# Side-chain requirements for a nanobody against a RapH N-terminal domain

A loop glutamate stood out in the otherwise helical binding site on the target, a RapH N-terminal domain-containing protein from *Bacillus altitudinis*. The binder was a 113-residue nanobody.

Target sequence: MASIPSPVVAIKINEWYKHIKRFNVKEAQKLREEVRKEINVMEEDEQAVLYFQLMEFRHQLMTDYVQPSKEPLEKSDYLKAIEGQGKKMSAIILF

Starting nanobody: DVQLVESGGGLVQPGGSLRLSCAASESDVDLYKIAWYRQGPGEQRELVAVIPITGDLEYADSVKGRFTISRDNAKNMVYLLMSNLRPEDTAVYYCNRNKRDPWGQGTQVTVSS

This is the structural model for those sequences.
Amino acid sequence: MASIPSPVVAIKINEWYKHIKRFNVKEAQKLREEVRKEINVMEEDEQAVLYFQLMEFRHQLMTDYVQPSKEPLEKSDYLKAIEGQGKKMSAIILF
Amino acid sequence: DVQLVESGGGLVQPGGSLRLSCAASESDVDLYKIAWYRQGPGEQRELVAVIPITGDLEYADSVKGRFTISRDNAKNMVYLLMSNLRPEDTAVYYCNRNKRDPWGQGTQVTVSS
């Protein structure tokens, strides 16, 4: 089976992240579904898979923040939570 | 790159069970699509089961309902639980990522009375 170049998938993960940060839930979910299919057939790239795993976690944080029973959160608080995890990912990627 | 070593093979009677292990090192096993393959005497290597990076497990039709692939991230292991074994399951079993060379030594499973 022909593999997808991993940079192509990484670009899509970047687009997915843009929608997460903006609370564009439907668009983020669409991109998440596309990435989930592509990650299994792309060329091997440990760093891209780690980036995917971080973005899955960020996506879950977004969905948890929009739960109807929770008090609405300011967008700045949400972005602070997401940015903190970006530092975690950088440390993971360096190993 | 991840390094994979197969173990757990042996001699078992028809109808028996065996769990094969695929020990990963040098990297985390959940960063890869991992599959079990087998090669019987005089045959080509065939796919048995796949555990993808995300999503559904896949099985060859010949082993569906009898074999289970699984992953333990804490132990960095992939397993193949084989149940209701038949003589036709006799083969050297390999775990591998994306059909990449080099293949390991494999682990022999022999199903015989």

All structures and outcomes were computed, and none was measured by experiment. Numbering runs sequentially along each chain, without an antibody scheme.

Initially, the binder's CDR3 loop met that glutamate, Glu44, while CDR1 lay over target Glu46, Val49 and Leu50, and CDR2 reached target Arg36, Ile39, Asn40, Val49 and Phe52. Each candidate was made from the running best, and only improvements were carried forward.

## 1. S27N and R97K

The S27N/R97K variant was predicted to bind worse than the starting design. In CDR1, Ser27 had hydrogen-bonded to target Glu46; Asn27 made no steady contact, and binder Asp28 now lay near that like-charged glutamate. In CDR3, Lys97 preserved the salt bridge to target Glu44, suggesting, without proving, that the cost arose in CDR1.

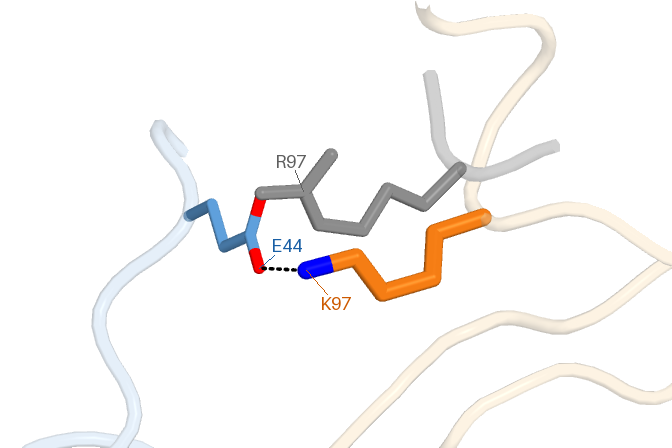
R97K is shown beside target Glu44, with the old side chain gray, the new one orange and the target residue blue. In every panel, a dashed line is a polar contact in that particular model; some don't hold up in repeat predictions, and the text doesn't count them.

## 2. R97Q and R100Y

The prediction classed R97Q/R100Y as affinity-reducing. Both CDR3 arginines had packed against target Glu44 and paired with its charge. Gln97 offered only a neutral hydrogen bond and Tyr100 no lasting contact, so the glutamate probably needed a positive partner.

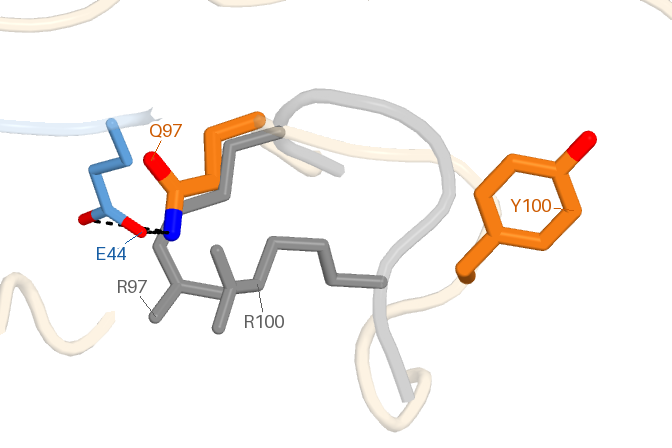
R97Q and R100Y are shown with target Glu44.

## 3. D30R and K33R

With D30R and K33R in CDR1, affinity was expected to hold steady, and neither mutation was kept. Asp30 had grazed target Val49 and Gln53, whereas the longer Arg30 reached target Ala81, to no evident net benefit. Residue 33 remained marginal to target Asn40.

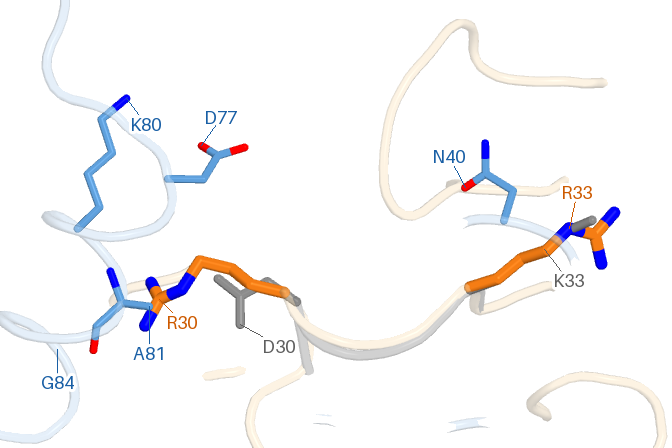
D30R and K33R appear with target Asn40 and Ala81, the old binder overlaid on the new pose.

## 4. L31R and I53L

Predicted affinity for the L31R/I53L candidate fell sharply. Leu31 in CDR1 had rested on target Glu46, Val49 and Leu50. Arg31 hydrogen-bonded to target Gln53 but left Val49, and binder Tyr32 lost its hold on Glu46. Because Leu53 retained isoleucine's contacts in CDR2, placing a charge on a hydrophobic patch seemed the likelier cause.

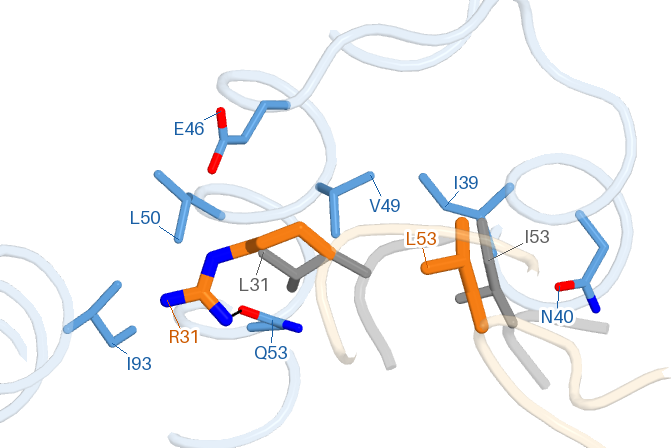
L31R and I53L are shown among target Ile39, Asn40, Glu46, Val49, Leu50 and Gln53.

## 5. I53V and G55S

The CDR2 pair I53V/G55S was flagged for a large predicted loss of affinity. Ile53 had packed against target Ile39 and Val49, while Gly55 skirted target Arg36. Valine may have filled less space, or serine constrained the loop, but no reliable pose emerged to test either idea.

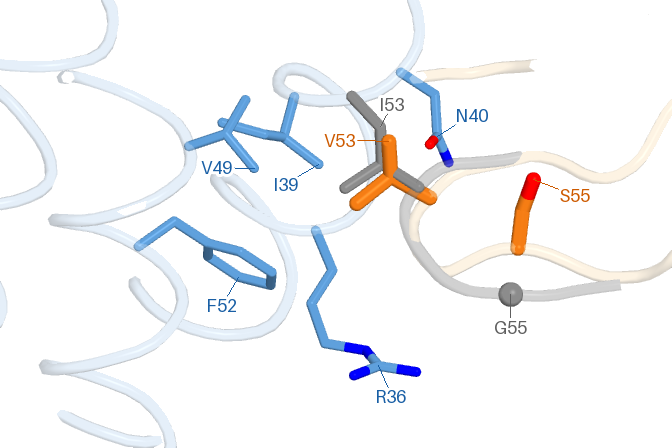
I53V and G55S are overlaid on the earlier pose near target Arg36, Ile39 and Val49.

## 6. K33Q, T54N and G55E

The K33Q/T54N/G55E variant was modelled as binding far worse. Thr54 in CDR2 had hydrogen-bonded to target Arg36 and lain against Phe52, whereas binder Lys33 and Gly55 were peripheral. The more polar asparagine may have suited that aromatic neighbour poorly, although the candidate could not be placed with confidence.

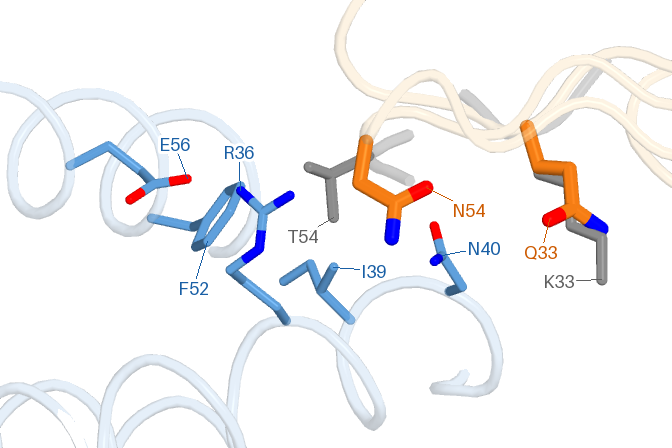
T54N and K33Q are overlaid on the earlier pose near target Arg36, Asn40 and Phe52.

## 7. S27G, K33D and N98L

Computation classed S27G/K33D/N98L as strongly affinity-reducing. Glycine removed the hydroxyl that had bonded to target Glu46, aspartate reversed a charge near target Asn40, and leucine replaced a CDR3 amide on the fringe of target Glu44. Without a dependable pose, their contributions remained unresolved.

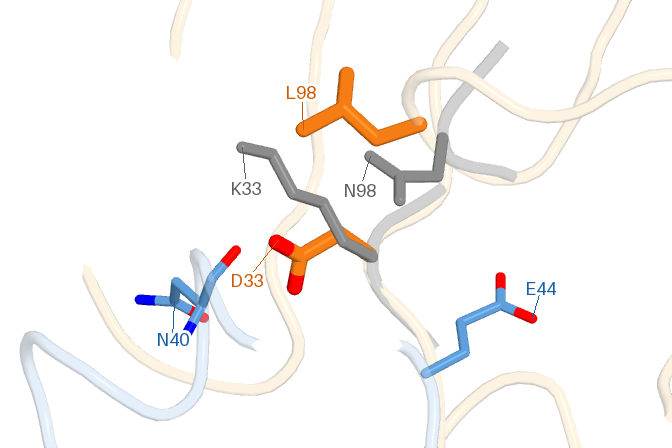
K33D and N98L are overlaid on the earlier pose beside target Asn40 and Glu44.

## 8. T54S, G55M and N98W

When the binder carried T54S, G55M and N98W, its predicted affinity fell. Ser54 preserved threonine's contacts, Met55 settled against target Arg36, and binder Lys33 gained a hydrogen bond to the backbone of target Asn40. Trp98 gave up only a faint contact with target Glu44. These contacts did not explain the decline.

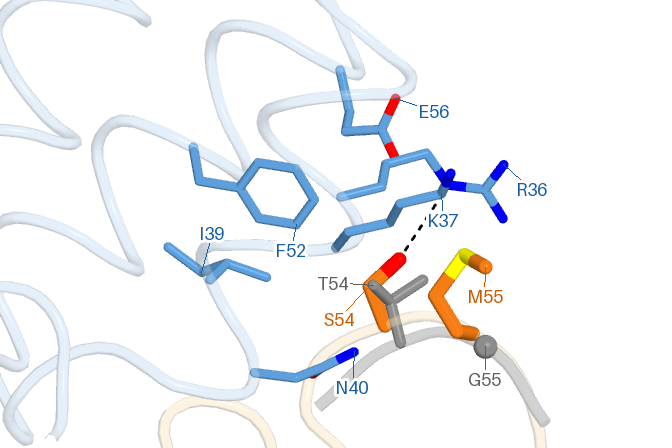
T54S and G55M are shown with target Arg36, Asn40 and Phe52.

## 9. D30S and D56E

Predicted affinity for the D30S/D56E candidate went up, and it became the running best. Ser30 in CDR1, like aspartate, only brushed target Val49 and Gln53, and position 56 in CDR2 had no steady contact before or after. Removing a negative charge near an acidic site may have helped, but the contacts offered no explanation.

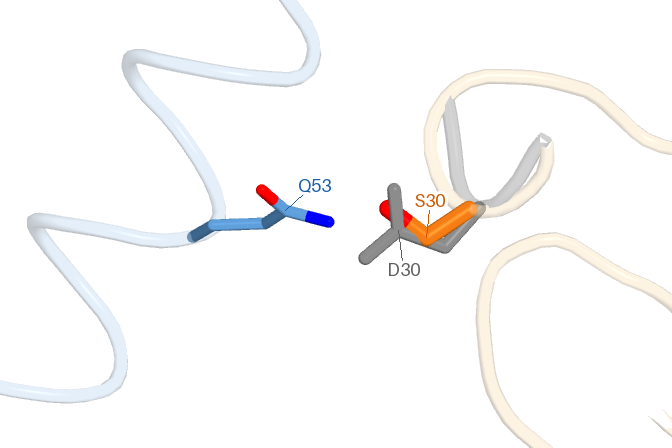
D30S is shown beside target Gln53.

## 10. S30Y, K33Y and R97E

A large predicted loss of affinity was flagged for S30Y/K33Y/R97E. Glu97 put an acid where arginine had formed a salt bridge with target Glu44, making repulsion plausible. The tyrosines also added bulk at lightly engaged CDR1 positions, however, and no trustworthy pose was obtained.

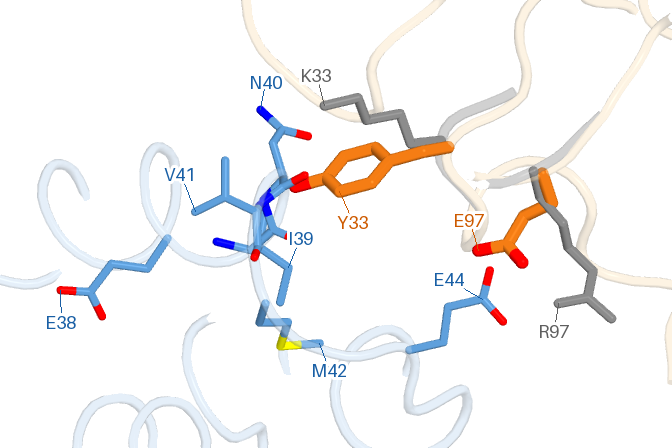
K33Y and R97E are overlaid on the earlier pose near target Asn40 and Glu44.

## 11. S27K, L31Y and G55Y

The S27K/L31Y/G55Y variant was predicted to bind far worse. Lys27 replaced serine's hydrogen bond to target Glu46 with a salt bridge, and Tyr31 exchanged target Leu50 for Gln53. Tyr55, like glycine, scarcely met target Arg36, but the hydrogen bond from binder Thr54 moved from Arg36 to Asn40. Losing glycine's flexibility may have strained CDR2, though no mutation was isolated.

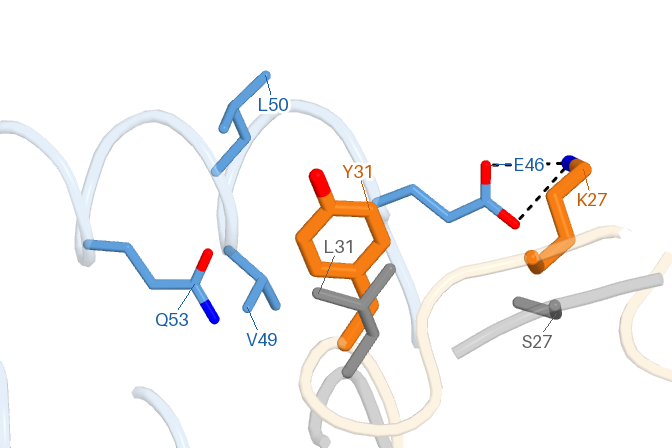
L31Y and S27K are shown with target Glu46, Val49, Leu50 and Gln53.

## 12. D28P, P52L and D101R

The prediction classed D28P/P52L/D101R as affinity-enhancing, making this candidate the running best. Pro52 in CDR2 had hardly reached target Asn40, whereas Leu52 packed against it. Binder Lys33 gained a hydrogen bond to the Asn40 backbone, and binder Thr54 closed on Asn40, transferring its hydrogen bond there from target Arg36.

Positions 28 in CDR1 and 101 in CDR3 had no steady contact in either form. A closer fit around Asn40, reduced negative charge, or both could have accounted for the gain.

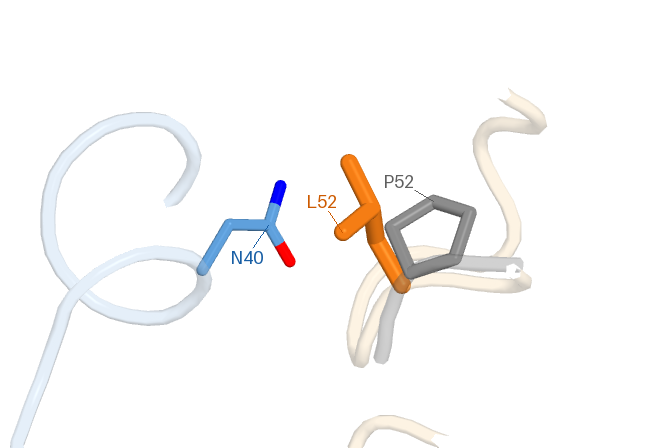
P52L is shown beside target Asn40.

## 13. R100N and R101G

With R100N and R101G in CDR3, modelled affinity held roughly steady, and the running best stood. Asn100 replaced the salt bridge to target Glu44 with a hydrogen bond and packing, while position 101 stayed unengaged. A neutral polar partner apparently sufficed at position 100 when binder Arg97 remained.

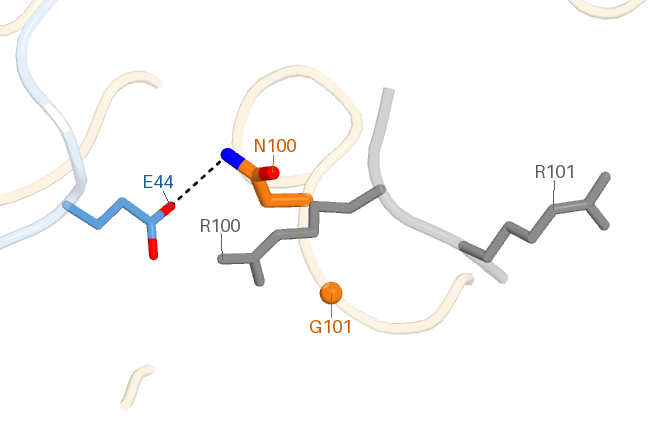
R100N and R101G are shown with target Glu44.

## 14. L52G, K99P and R101S

Predicted affinity for the L52G/K99P/R101S candidate dropped steeply. Gly52 lacked the side chain that had covered target Asn40. Positions 99 and 101 made no steady contact before or after, yet binder Arg100 lost its salt bridge to target Glu44, perhaps because proline reshaped CDR3. New contacts from binder Pro28 and Asn73 to target Ala81 and Asp77, respectively, did not compensate.

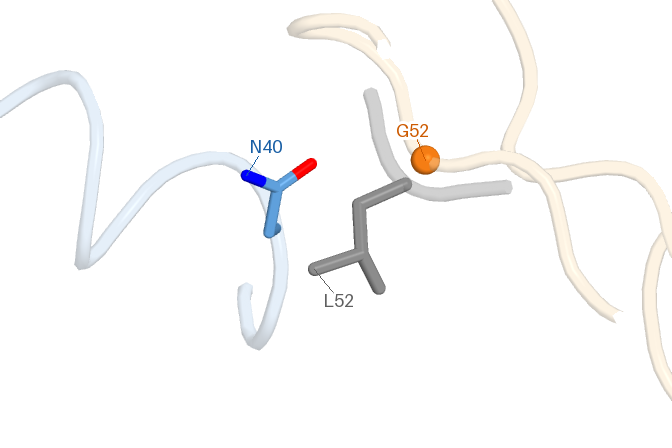
L52G is shown beside target Asn40.

## 15. I53K, T54Y and N98K

The I53K/T54Y/N98K candidate was flagged for a large computed loss of affinity. Lys53 bonded to the backbone of target Ile39 but abandoned isoleucine's packing against Ile39 and Phe52. Tyr54 hydrogen-bonded to target Arg36 and kept only its backbone bond to Asn40, while Lys98 found no steady partner. The pose shifted, and binder Tyr32 and Arg97 no longer packed against target Glu44. Charge and bulk probably fitted poorly on the surface beneath CDR2.

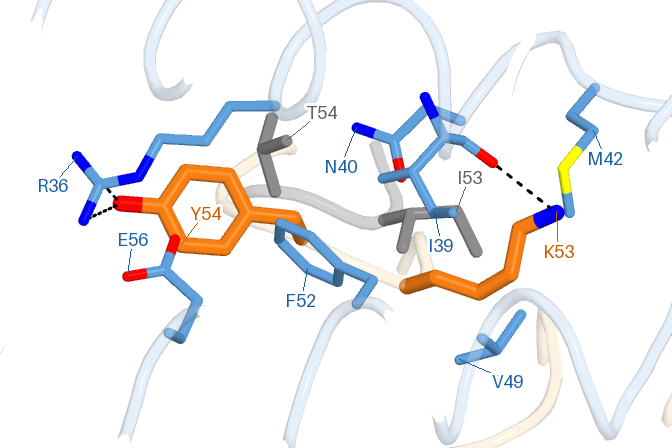
T54Y and I53K are shown among target Arg36, Ile39, Asn40, Val49 and Phe52.

## 16. L31N and I53W

The L31N/I53W variant was expected to bind far worse. Polar Asn31 kept contact with target Glu46 but lost Val49 and Leu50. Trp53 left target Phe52 and extended to Met42 and Glu44, while binder Arg97 lost its packing on Glu44 and binder Ser27 its bond to Glu46. Lost hydrophobic contact and crowding by the indole may both have contributed.

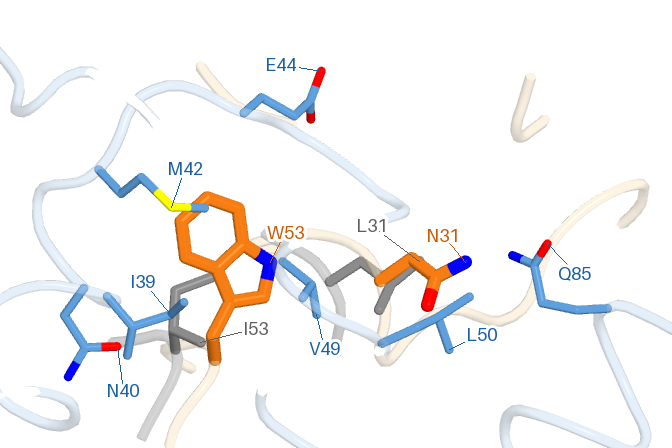
I53W and L31N are shown among target Ile39, Met42, Glu44, Val49 and Leu50.

## 17. S27R, S30H and L31Y

Computation classed the CDR1 mutations S27R/S30H/L31Y as affinity-neutral, and they were not kept. Arg27 turned the hydrogen bond to target Glu46 into a salt bridge, and His30 bonded to target Gln53, as the Ser30 backbone had in the running best. Tyr31 preserved leucine's contacts, although binder Ile53 lost target Phe52. Tyrosine was therefore tolerated here, suggesting that the loss in candidate 11 depended on its accompanying mutations or background.

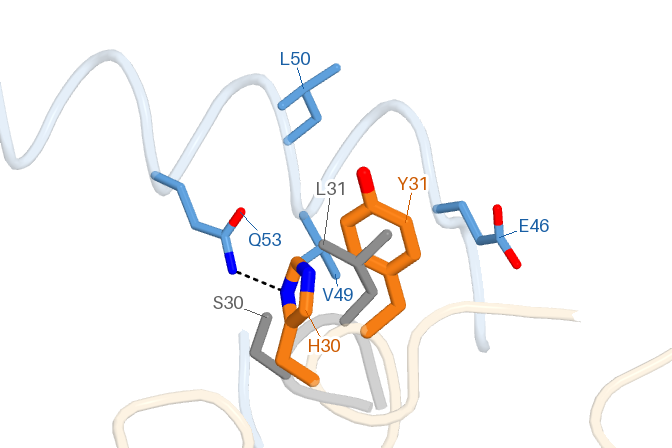
L31Y and S30H are shown with target Glu46, Val49, Leu50 and Gln53.

## The final design and the target's preferences

Candidate 12 was the best overall, carrying D28P, D30S, P52L, D56E and D101R. It was predicted to bind far better than the starting nanobody, with a confidently modelled interface.

Final sequence: DVQLVESGGGLVQPGGSLRLSCAASESPVSLYKIAWYRQGPGEQRELVAVILITGELEYADSVKGRFTISRDNAKNMVYLLMSNLRPEDTAVYYCNRNKRRPWGQGTQVTVSS

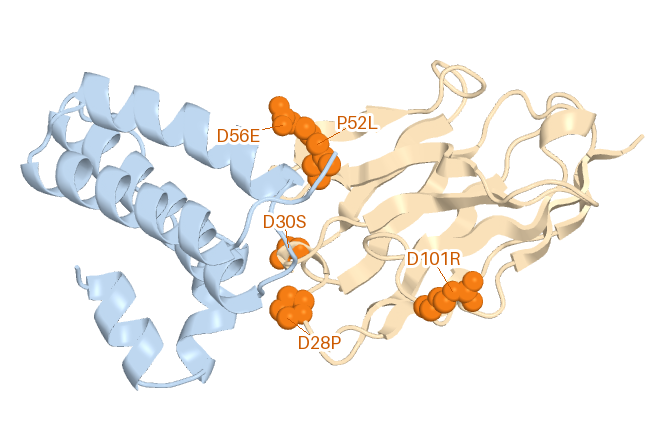
The final complex shows the target in pale blue and the binder in pale orange, with side chains that differ from the start as orange spheres.

The predictions favored hydrophobic side chains of moderate size on the nonpolar patch: binder Leu31 over target Val49 and Leu50, and binder Ile53 over target Ile39, Val49 and Phe52. Around target Asn40, they favored packing from binder Leu52 and Thr54, with hydrogen bonds from Lys33, Thr54, Glu56 and the CDR2 backbone.

The target's acids were best served by positive or hydrogen-bonding partners. Glu44 paired with binder Arg97, supported by arginine or asparagine at position 100, and Glu46 with binder Ser27 and Tyr32. Both improvements also removed negative charge from the binder, although added positive charge did not reliably help.

Because every candidate combined mutations, the cautions remain inferences. The predictions argued against arginine or asparagine at binder position 31, glycine at 52, and replacing Ile53, Thr54, Gly55 or Arg97.